The target was N-acetylglutamate synthase.

Target sequence: MPRSLDGLVLAPVADQAPGQVGTRTRFTYHEKSGEIWAEYAGGDVVRGHLVGTREGDRLDFRYVQLKHDGTTSSGHCVSTVVELPDGRVRLEESWEWESQSGTGTSVVEQVTVHDR

Starting minibinder sequence: NESEKRLDKEIDDLFDDAVVELAAEDDLEKIKELYAEYSEELEEILAKYPDHPEVSKEGRRDLRDFARTIYDRKAWEASQ

Backbone model:
């Protein structure tokens, strides 16, 4: 069965974070019947939400976020789901702002517990 | 600045553990307990690096914002 995103926490890979999020932004993903959504927070983001669809390994979603300065931003993202050799999920993202100008790419990967 | 980088890494490592554990918990009372416990661990880390108050403020904010996001989502689910 394809790897489900449901219940996974994803975080930006260093140097490849989305434009207005920091490296401490964390995304809690959910998936059911080809529908995907997530909530996220951290960095400049007070509250963020995304909603969209999954077809195979392709995600297509819109996102909106409230930032700490009280402003909002929103956009559209197409992501490719990749399973890493260690079994973790990676999303390779191509996004475009809709609330302002700009496009970009980013990479987020599943977070696991660190050894102490 | 090397000490700032060390602080950032310690916060990030703690934060990754916290977010995985918080996201996996369904009991609202346990979520509050986890947040309190991770907040204490965060303060222990921050105390080792007193010269970086802006990074410390960001660390506290990020943990709080994520924990609140999880708590609010789980509280909504429990009310359904």
């Amino acid at each position: 069965m394809p790897r489900s995103l449901d219940g996974l926490v994803l975080a930006p890979v260093a140097d490849q974070a989305p434009g207005q999020v920091g490296t401490r932004t964390r995304f809690t993903y959910h998936e059911k019947s080809g529908e995907i959504w997530a909530e996220y927070a951290g960095g400049d983001v007070v509250r963020g939400h995304l909603v969209g669809t999954r077809e195979g390994d392709r995600l297509d979603f819109r996102y909106v976020q409230l930032k700490h300065d009280g402003t909002t931003s929103s956009g559209h993202c197409v992501s490719t789901v990749v399973e890493l050799p260690d079994g973790r999920v990676r999303l390779e993202e191509s996004w475009e702002w809709e609330s302002q100008s700009g496009t970009g790419t980013s990479v987020v990967e599943q977070v696991t517990v660190h050894d102490r | 600045n090397e000490s700032e980088k060390r602080l950032d890494k310690e916060i990030d490592d703690l934060f990754d553990d916290a977010v995985v554990e918080l996201a996996a918990e369904d009991d609202l009372e346990k979520i509050k307990e986890l947040y309190a416990e991770y907040s204490e661990e965060l303060e222990e880390i921050l105390a080792k690096y007193p010269d970086h108050p802006e990074v410390s403020k960001e660390g506290r904010r990020d943990l709080r914002d994520f924990a609140r996001t999880i708590y609010d989502r789980k509280a909504w689910e429990a009310s359904q």

All structures and binding outcomes below were predicted, not measured.

## Variant 1: F15->E and D72->Q

In the starting binder, F15 lay against target R24 and R26, and D72 formed a salt bridge with target R47. Swapping both was predicted to be severely damaging. No reliable bound arrangement emerged, so the loss of nonpolar packing and of a charge pair could only be suspected as causes.

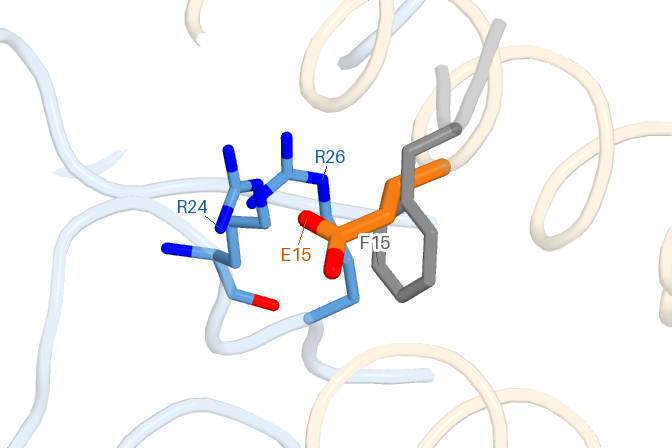
F15->E, overlaid on the earlier pose near target R24 and R26, with the old side chain gray, the new one orange and target residues blue. These views use one predicted model apiece and draw its polar contacts as dashes; the text goes by what most predictions agree on, which may be fewer bonds.

## Variant 2: E41->P and R61->E

Binder E41, in helix 2, paired with target R116, while R61, in helix 3, hydrogen-bonded to target H68 and the G43 backbone. Computed binding went down sharply, and the complex could not be modelled with confidence. Proline may have distorted its helix, and glutamate could not replace arginine as a hydrogen-bond donor.

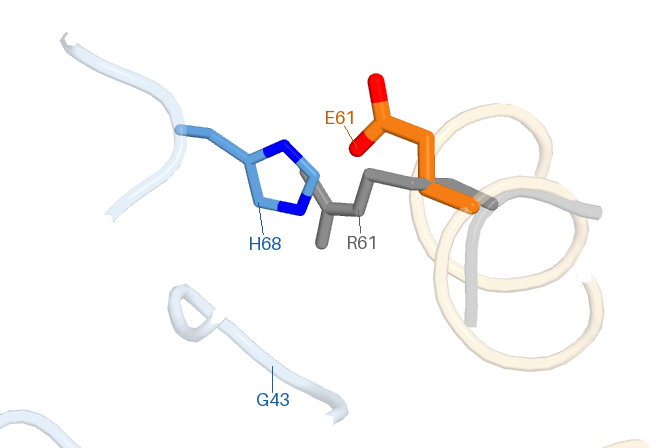
R61->E beside target G43 and H68.

## Variant 3: F66->H and I70->V

On binder helix 3, F66 rested on target R26 and I70 grazed target T28. The pair of swaps was computed to be highly unfavorable. H66 still met R26, and V70 had no consistent partner. These small changes did not explain the drop, although histidine may have been too polar here.

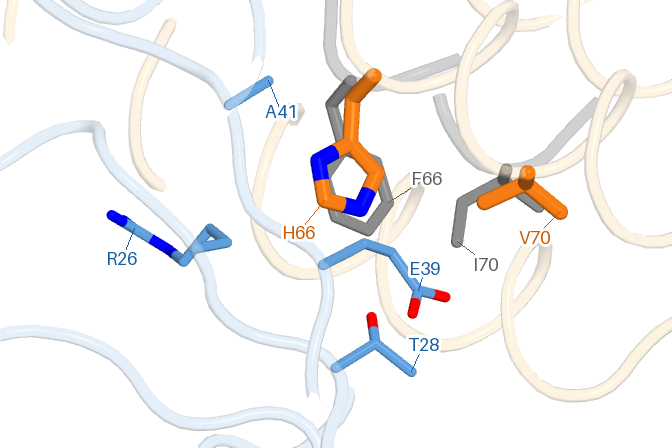
F66->H and I70->V with target R26, T28, E39 and A41.

## Variant 4: D17->N and R61->K

Binder D17, in helix 1, touched target V113, bonded to the H114 backbone and paired with R116; binder R61 engaged target G43 and H68. Though conservative, the swaps sent computed binding far down. Both backbone bonds survived, but N17 lacked the salt bridge and K61 the hydrogen bond to H68. A new bond from binder Y38 to R116 apparently did not compensate.

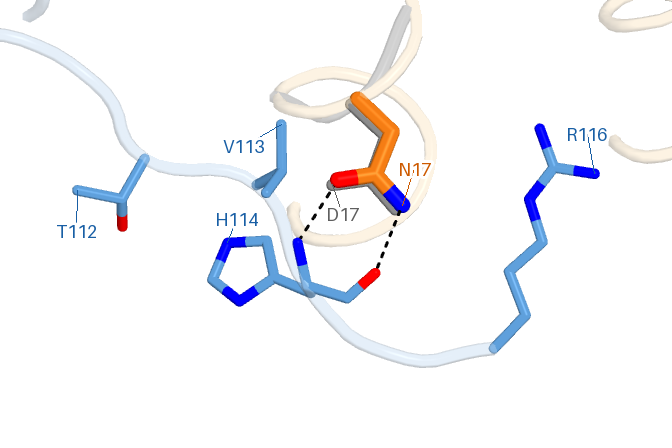
D17->N with target T112, V113, H114 and R116.

## Variant 5: D8->A and D17->E

Binder D8 and D17 formed salt bridges with target R24 and R116, respectively. Their replacement was predicted to be very damaging and left no dependable model of the complex. Alanine's lack of charge or glutamate's extra length could have disrupted this pairing.

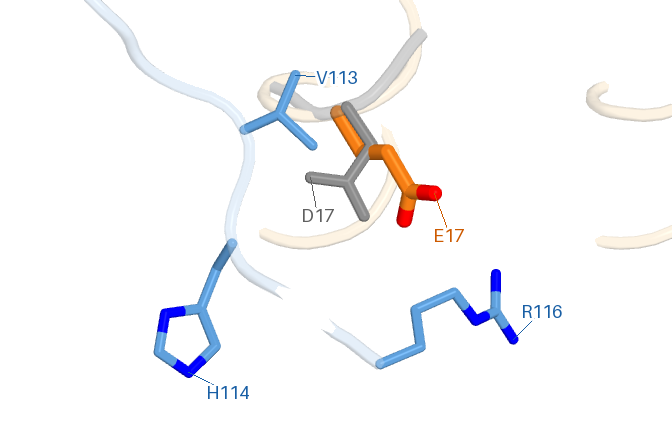
D17->E near target V113, H114 and R116.

## Variant 6: F66->W and R68->D

Binder F66 contacted target R26, and binder R68 lay against the like-charged target R47. The swaps were predicted to be tolerated, with no clear gain, and were not kept. W66 extended to target T28 and A41, whereas D68 hardly reached R47. Binder V20 traded target V111 and T112 for V9, possibly offsetting the broader aromatic contact.

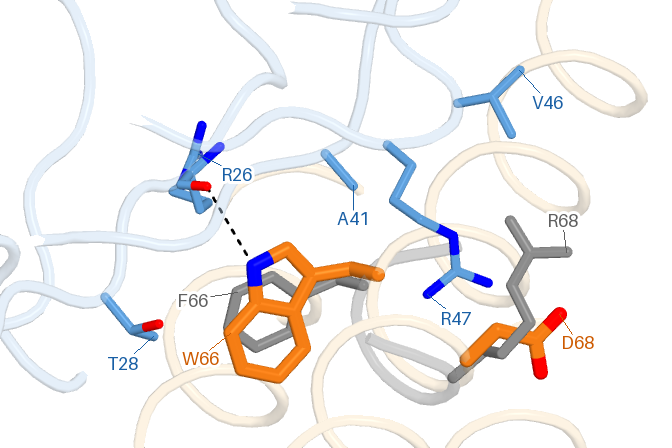
F66->W and R68->D with target R26, T28, A41, V46 and R47.

## Variant 7: V19->F and D72->S

Binder V19, in helix 1, sat against target V9 and R26, and binder D72 paired with target R47. Computed binding went down steeply, and the binder's placement became uncertain. Phenylalanine may have been too bulky, but removal of the acid was also a plausible cause.

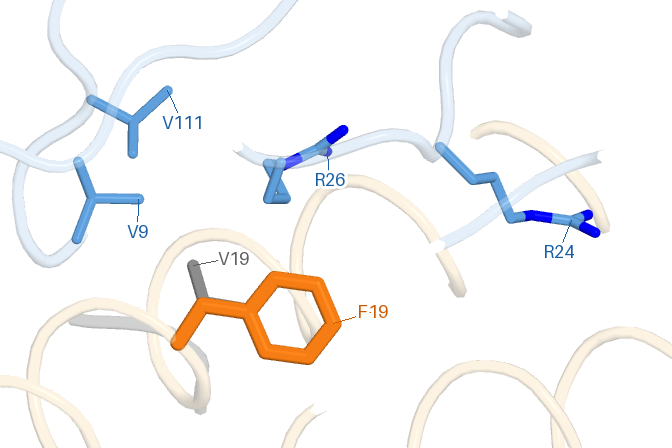
V19->F among target V9, R24, R26 and V111.

## Variant 8: D62->M and R68->H

On binder helix 3, D62 paired with target R24, touched G42 and bonded to the G43 backbone; binder R68 abutted target R47. This variant was computed to be strongly unfavorable. It yielded no trustworthy complex, though methionine was presumably unable to reproduce the aspartate's polar interactions.

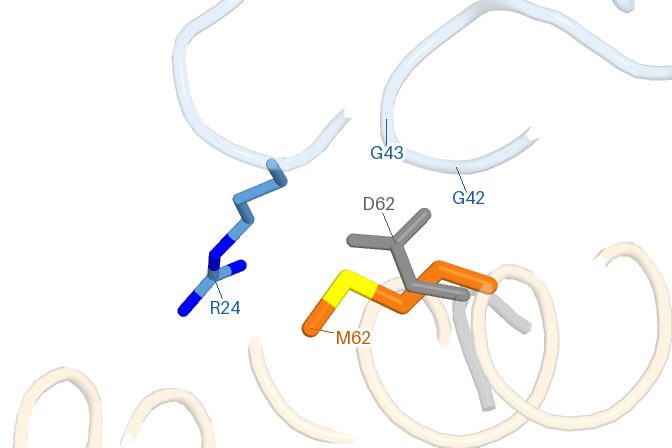
D62->M near target R24, G42 and G43.

## Variant 9: V19->A and F66->Y

Binder V19 and F66 both touched target R26, with V19 also reaching target V9. Computed binding went up markedly, making this the running best. Both new residues still met R26, and Y66 added a hydrogen bond to target T28. Binder F15 lost contact with R26, as did binder R68 with target R47. The new bond, reduced crowding at position 19, or both may have helped.

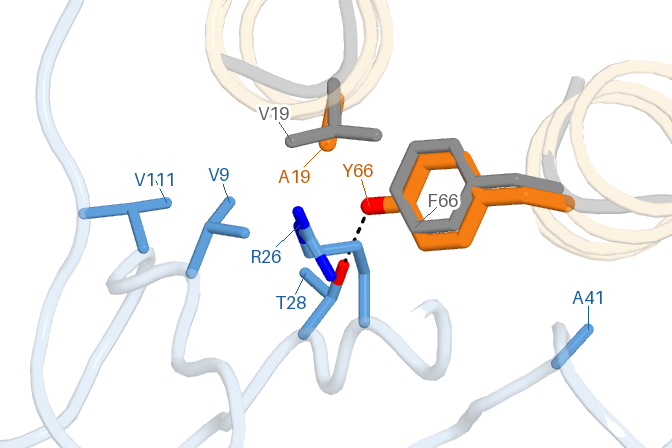
V19->A and F66->Y with target V9, R26, T28, A41 and V111.

## Variant 10: D62->H and R73->P

Binder D62 formed a salt bridge with target R24, while R73 paired with target E39 and touched H30. Relative to the new running best, the swaps were predicted to be severely damaging. H62 kept the bond to the target G43 backbone but not the charge pair, and P73 made no lasting contact. Proline probably also destabilized helix 3.

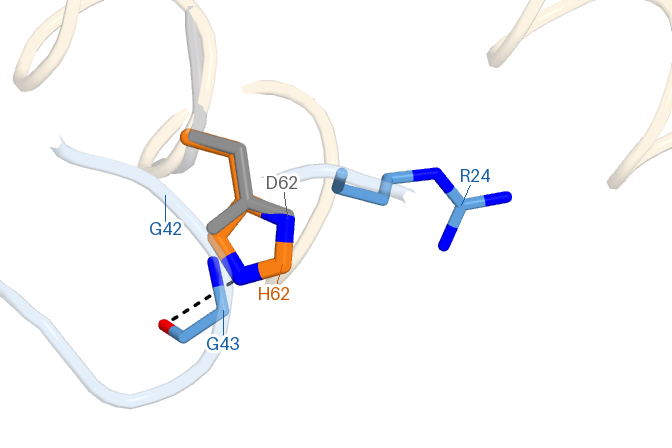
D62->H beside target R24, G42 and G43.

## Variant 11: G59->A and D65->E

In binder helix 3, G59 brushed target R24 and D65 hydrogen-bonded to target H68. Enlarging both was computed to be highly unfavorable. E65 retained that bond and reached target V46, and A59 had no regular contact. However, binder D62 lost its salt bridge to R24, which may have outweighed the added packing.

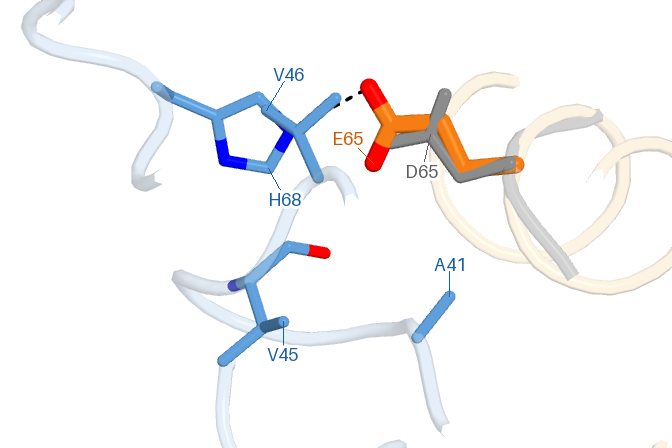
D65->E with target A41, V45, V46 and H68.

## Variant 12: F15->L and T69->V

Binder F15 leaned on target R24, and T69 on target E39. The combination was predicted to be advantageous and became the running best. L15 contacted target R26 instead, while V69 touched both E39 and target R47. Aliphatic side chains may have fitted the hydrocarbon stems of these charged residues better, although neither swap was tested alone.

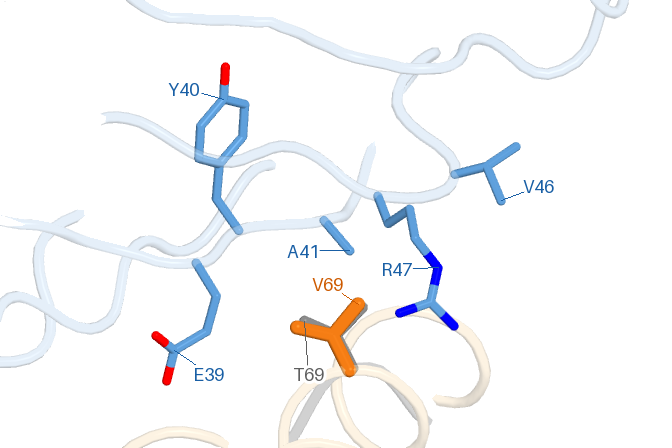
T69->V with target E39, Y40, A41, V46 and R47.

## Variant 13: D13->E and D17->V

Binder D13 and D17 both lay against target H114 and R116, with D17 supplying a backbone hydrogen bond and a salt bridge. Computed binding went far down. E13 disengaged, V17 touched only target V113, and binder D16 lost its hold on H114. As in variants 4 and 5, the result suggested that both the charge and the length of D17 mattered.

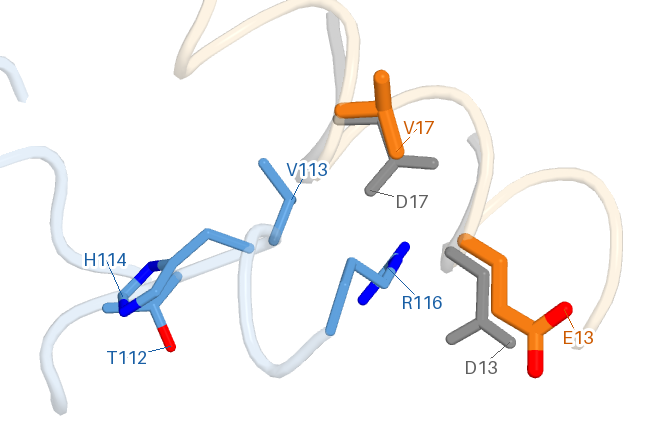
D13->E and D17->V with target T112, V113, H114 and R116.

## Variant 14: Y66->I and R73->T

Binder Y66 rested on target R26 and bonded to T28, and binder R73 paired with target E39. These swaps were computed to be favorable and were carried into the running best. I66 fitted against target R26, A41 and G42, T73 still touched E39, and binder D12 gained a salt bridge to R26. Neither the tyrosine's hydrogen bond nor the R73 charge pair appeared essential; compact nonpolar packing may have made up for them.

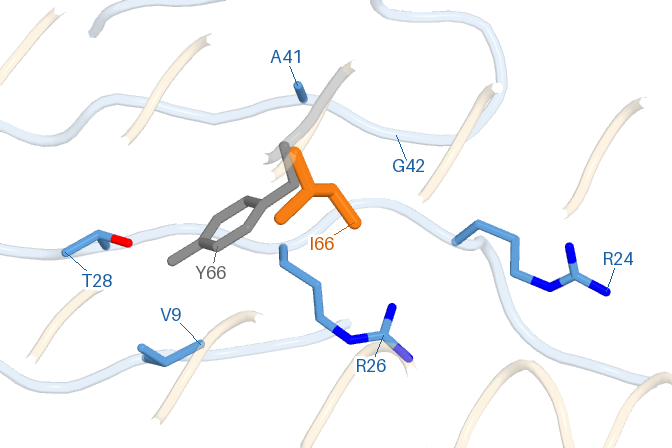
Y66->I among target V9, R24, R26, T28, A41 and G42.

## Variant 15: S3->E and H52->F

Neither binder S3, in helix 1, nor H52, in a loop, consistently touched the target. Computed binding was essentially unchanged, and the running best stood. Both new residues also stayed out of the interface, which likely accounted for the neutral result.

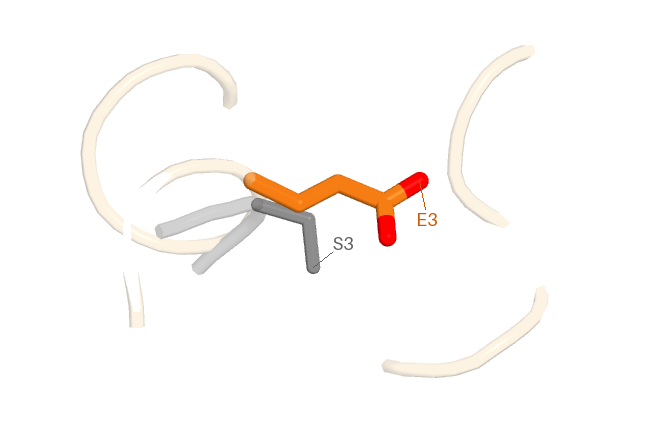
S3->E, with no target residue near enough to draw.

## Variant 16: L14->D and I66->S

Binder L14, in helix 1, only skimmed target R116, whereas I66 covered target R26, A41 and G42. The predicted effect was very damaging. D14 remained marginal, and S66 bonded to the backbones of target R24 and A41, while binder R61 lost its bond to target G43. Serine probably sacrificed useful packing, and aspartate may have disturbed the binder's own core.

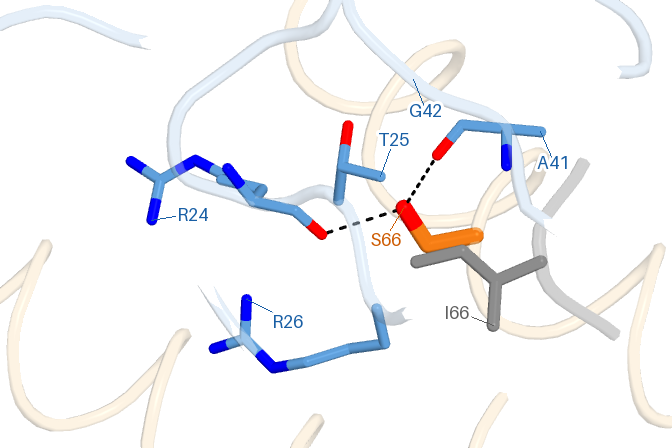
I66->S with target R24, T25, R26, A41 and G42.

## Variant 17: I66->S and D72->Y

The same swap of binder I66, over target R26, A41 and G42, was combined with replacement of D72, the partner of target R47. Computed binding went down. S66 scarcely reached R26 and A41, and Y72 only grazed R47, suggesting losses of both packing and charge pairing. The milder decline than in variant 16 implied that L14->D had carried a cost of its own.

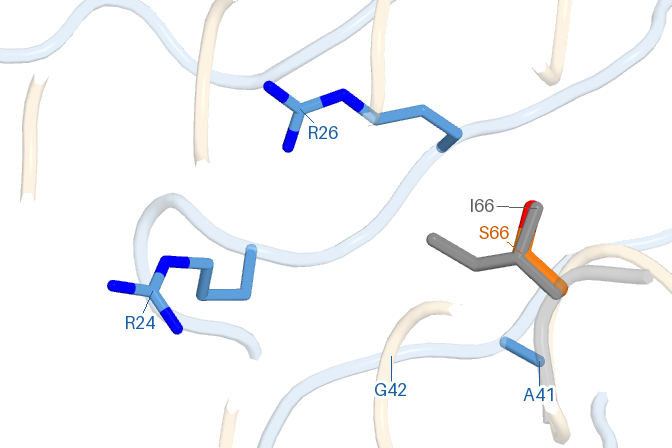
I66->S near target R24, R26, A41 and G42.

## Variant 18: D16->Y and A23->Y

On binder helix 1, D16 paired with target R26, touched V111 and bonded to H114; binder A23 lightly met target V9 and T28. The two tyrosines were computed to be unfavorable. Y16 lay on target A11, R26 and V111, and Y23 packed broadly and bonded to target H30 and the Y29 backbone. These gains apparently did not repay the lost salt bridge and the reduced contact of binder positions 13, 16 and 17 with H114.

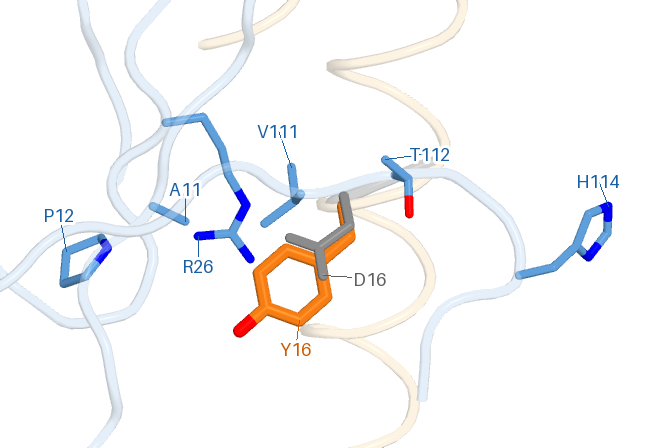
D16->Y with target A11, P12, R26, V111, T112 and H114.

## Final design and target preferences

Variant 14 was the best overall, with computed binding far above that of the start and a confidently predicted interface. Its net swaps were F15->L, V19->A, F66->I, T69->V and R73->T.

Final sequence: NESEKRLDKEIDDLLDDAAVELAAEDDLEKIKELYAEYSEELEEILAKYPDHPEVSKEGRRDLRDIARVIYDTKAWEASQ

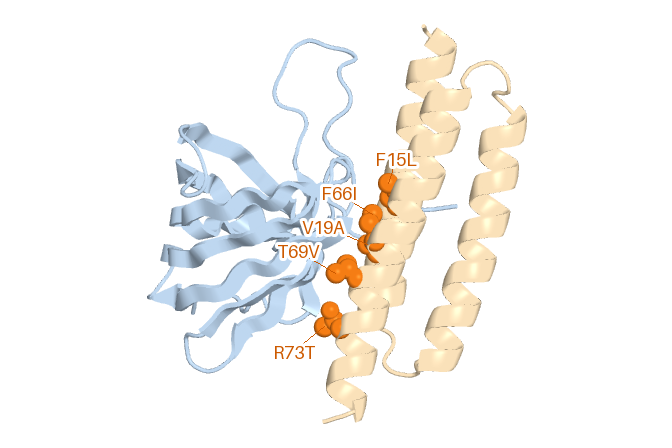
The final complex, with the target pale blue, the binder pale orange and side chains that differ from the start as orange spheres.

The predictions favored acidic binder residues facing the target's arginines: D8, D12 and D62 at R24, D12 and D16 at R26, D17 and E41 at R116, and D72 at R47. They also favored keeping the hydrogen bonds from binder D13, D16 and D17 to target H114, and from binder R61, D62 and D65 to the target's G43 and H68 region.

Between these polar anchors, modest nonpolar side chains were preferred: binder L15, A19 and I66 around target R24 and R26, V20 against target V9, V111 and V113, and V69 over the target strand from E39 to A41. Binder position 66 also accommodated the aromatic residues F, Y and W.

Because swaps came in pairs, each positional preference remained an inference. With that caveat, the predictions argued against histidine or serine at binder position 66, bulk at 19, charge at 14, proline within helices, and replacing the anchoring aspartates, even with close relatives or for the sake of a larger contact surface.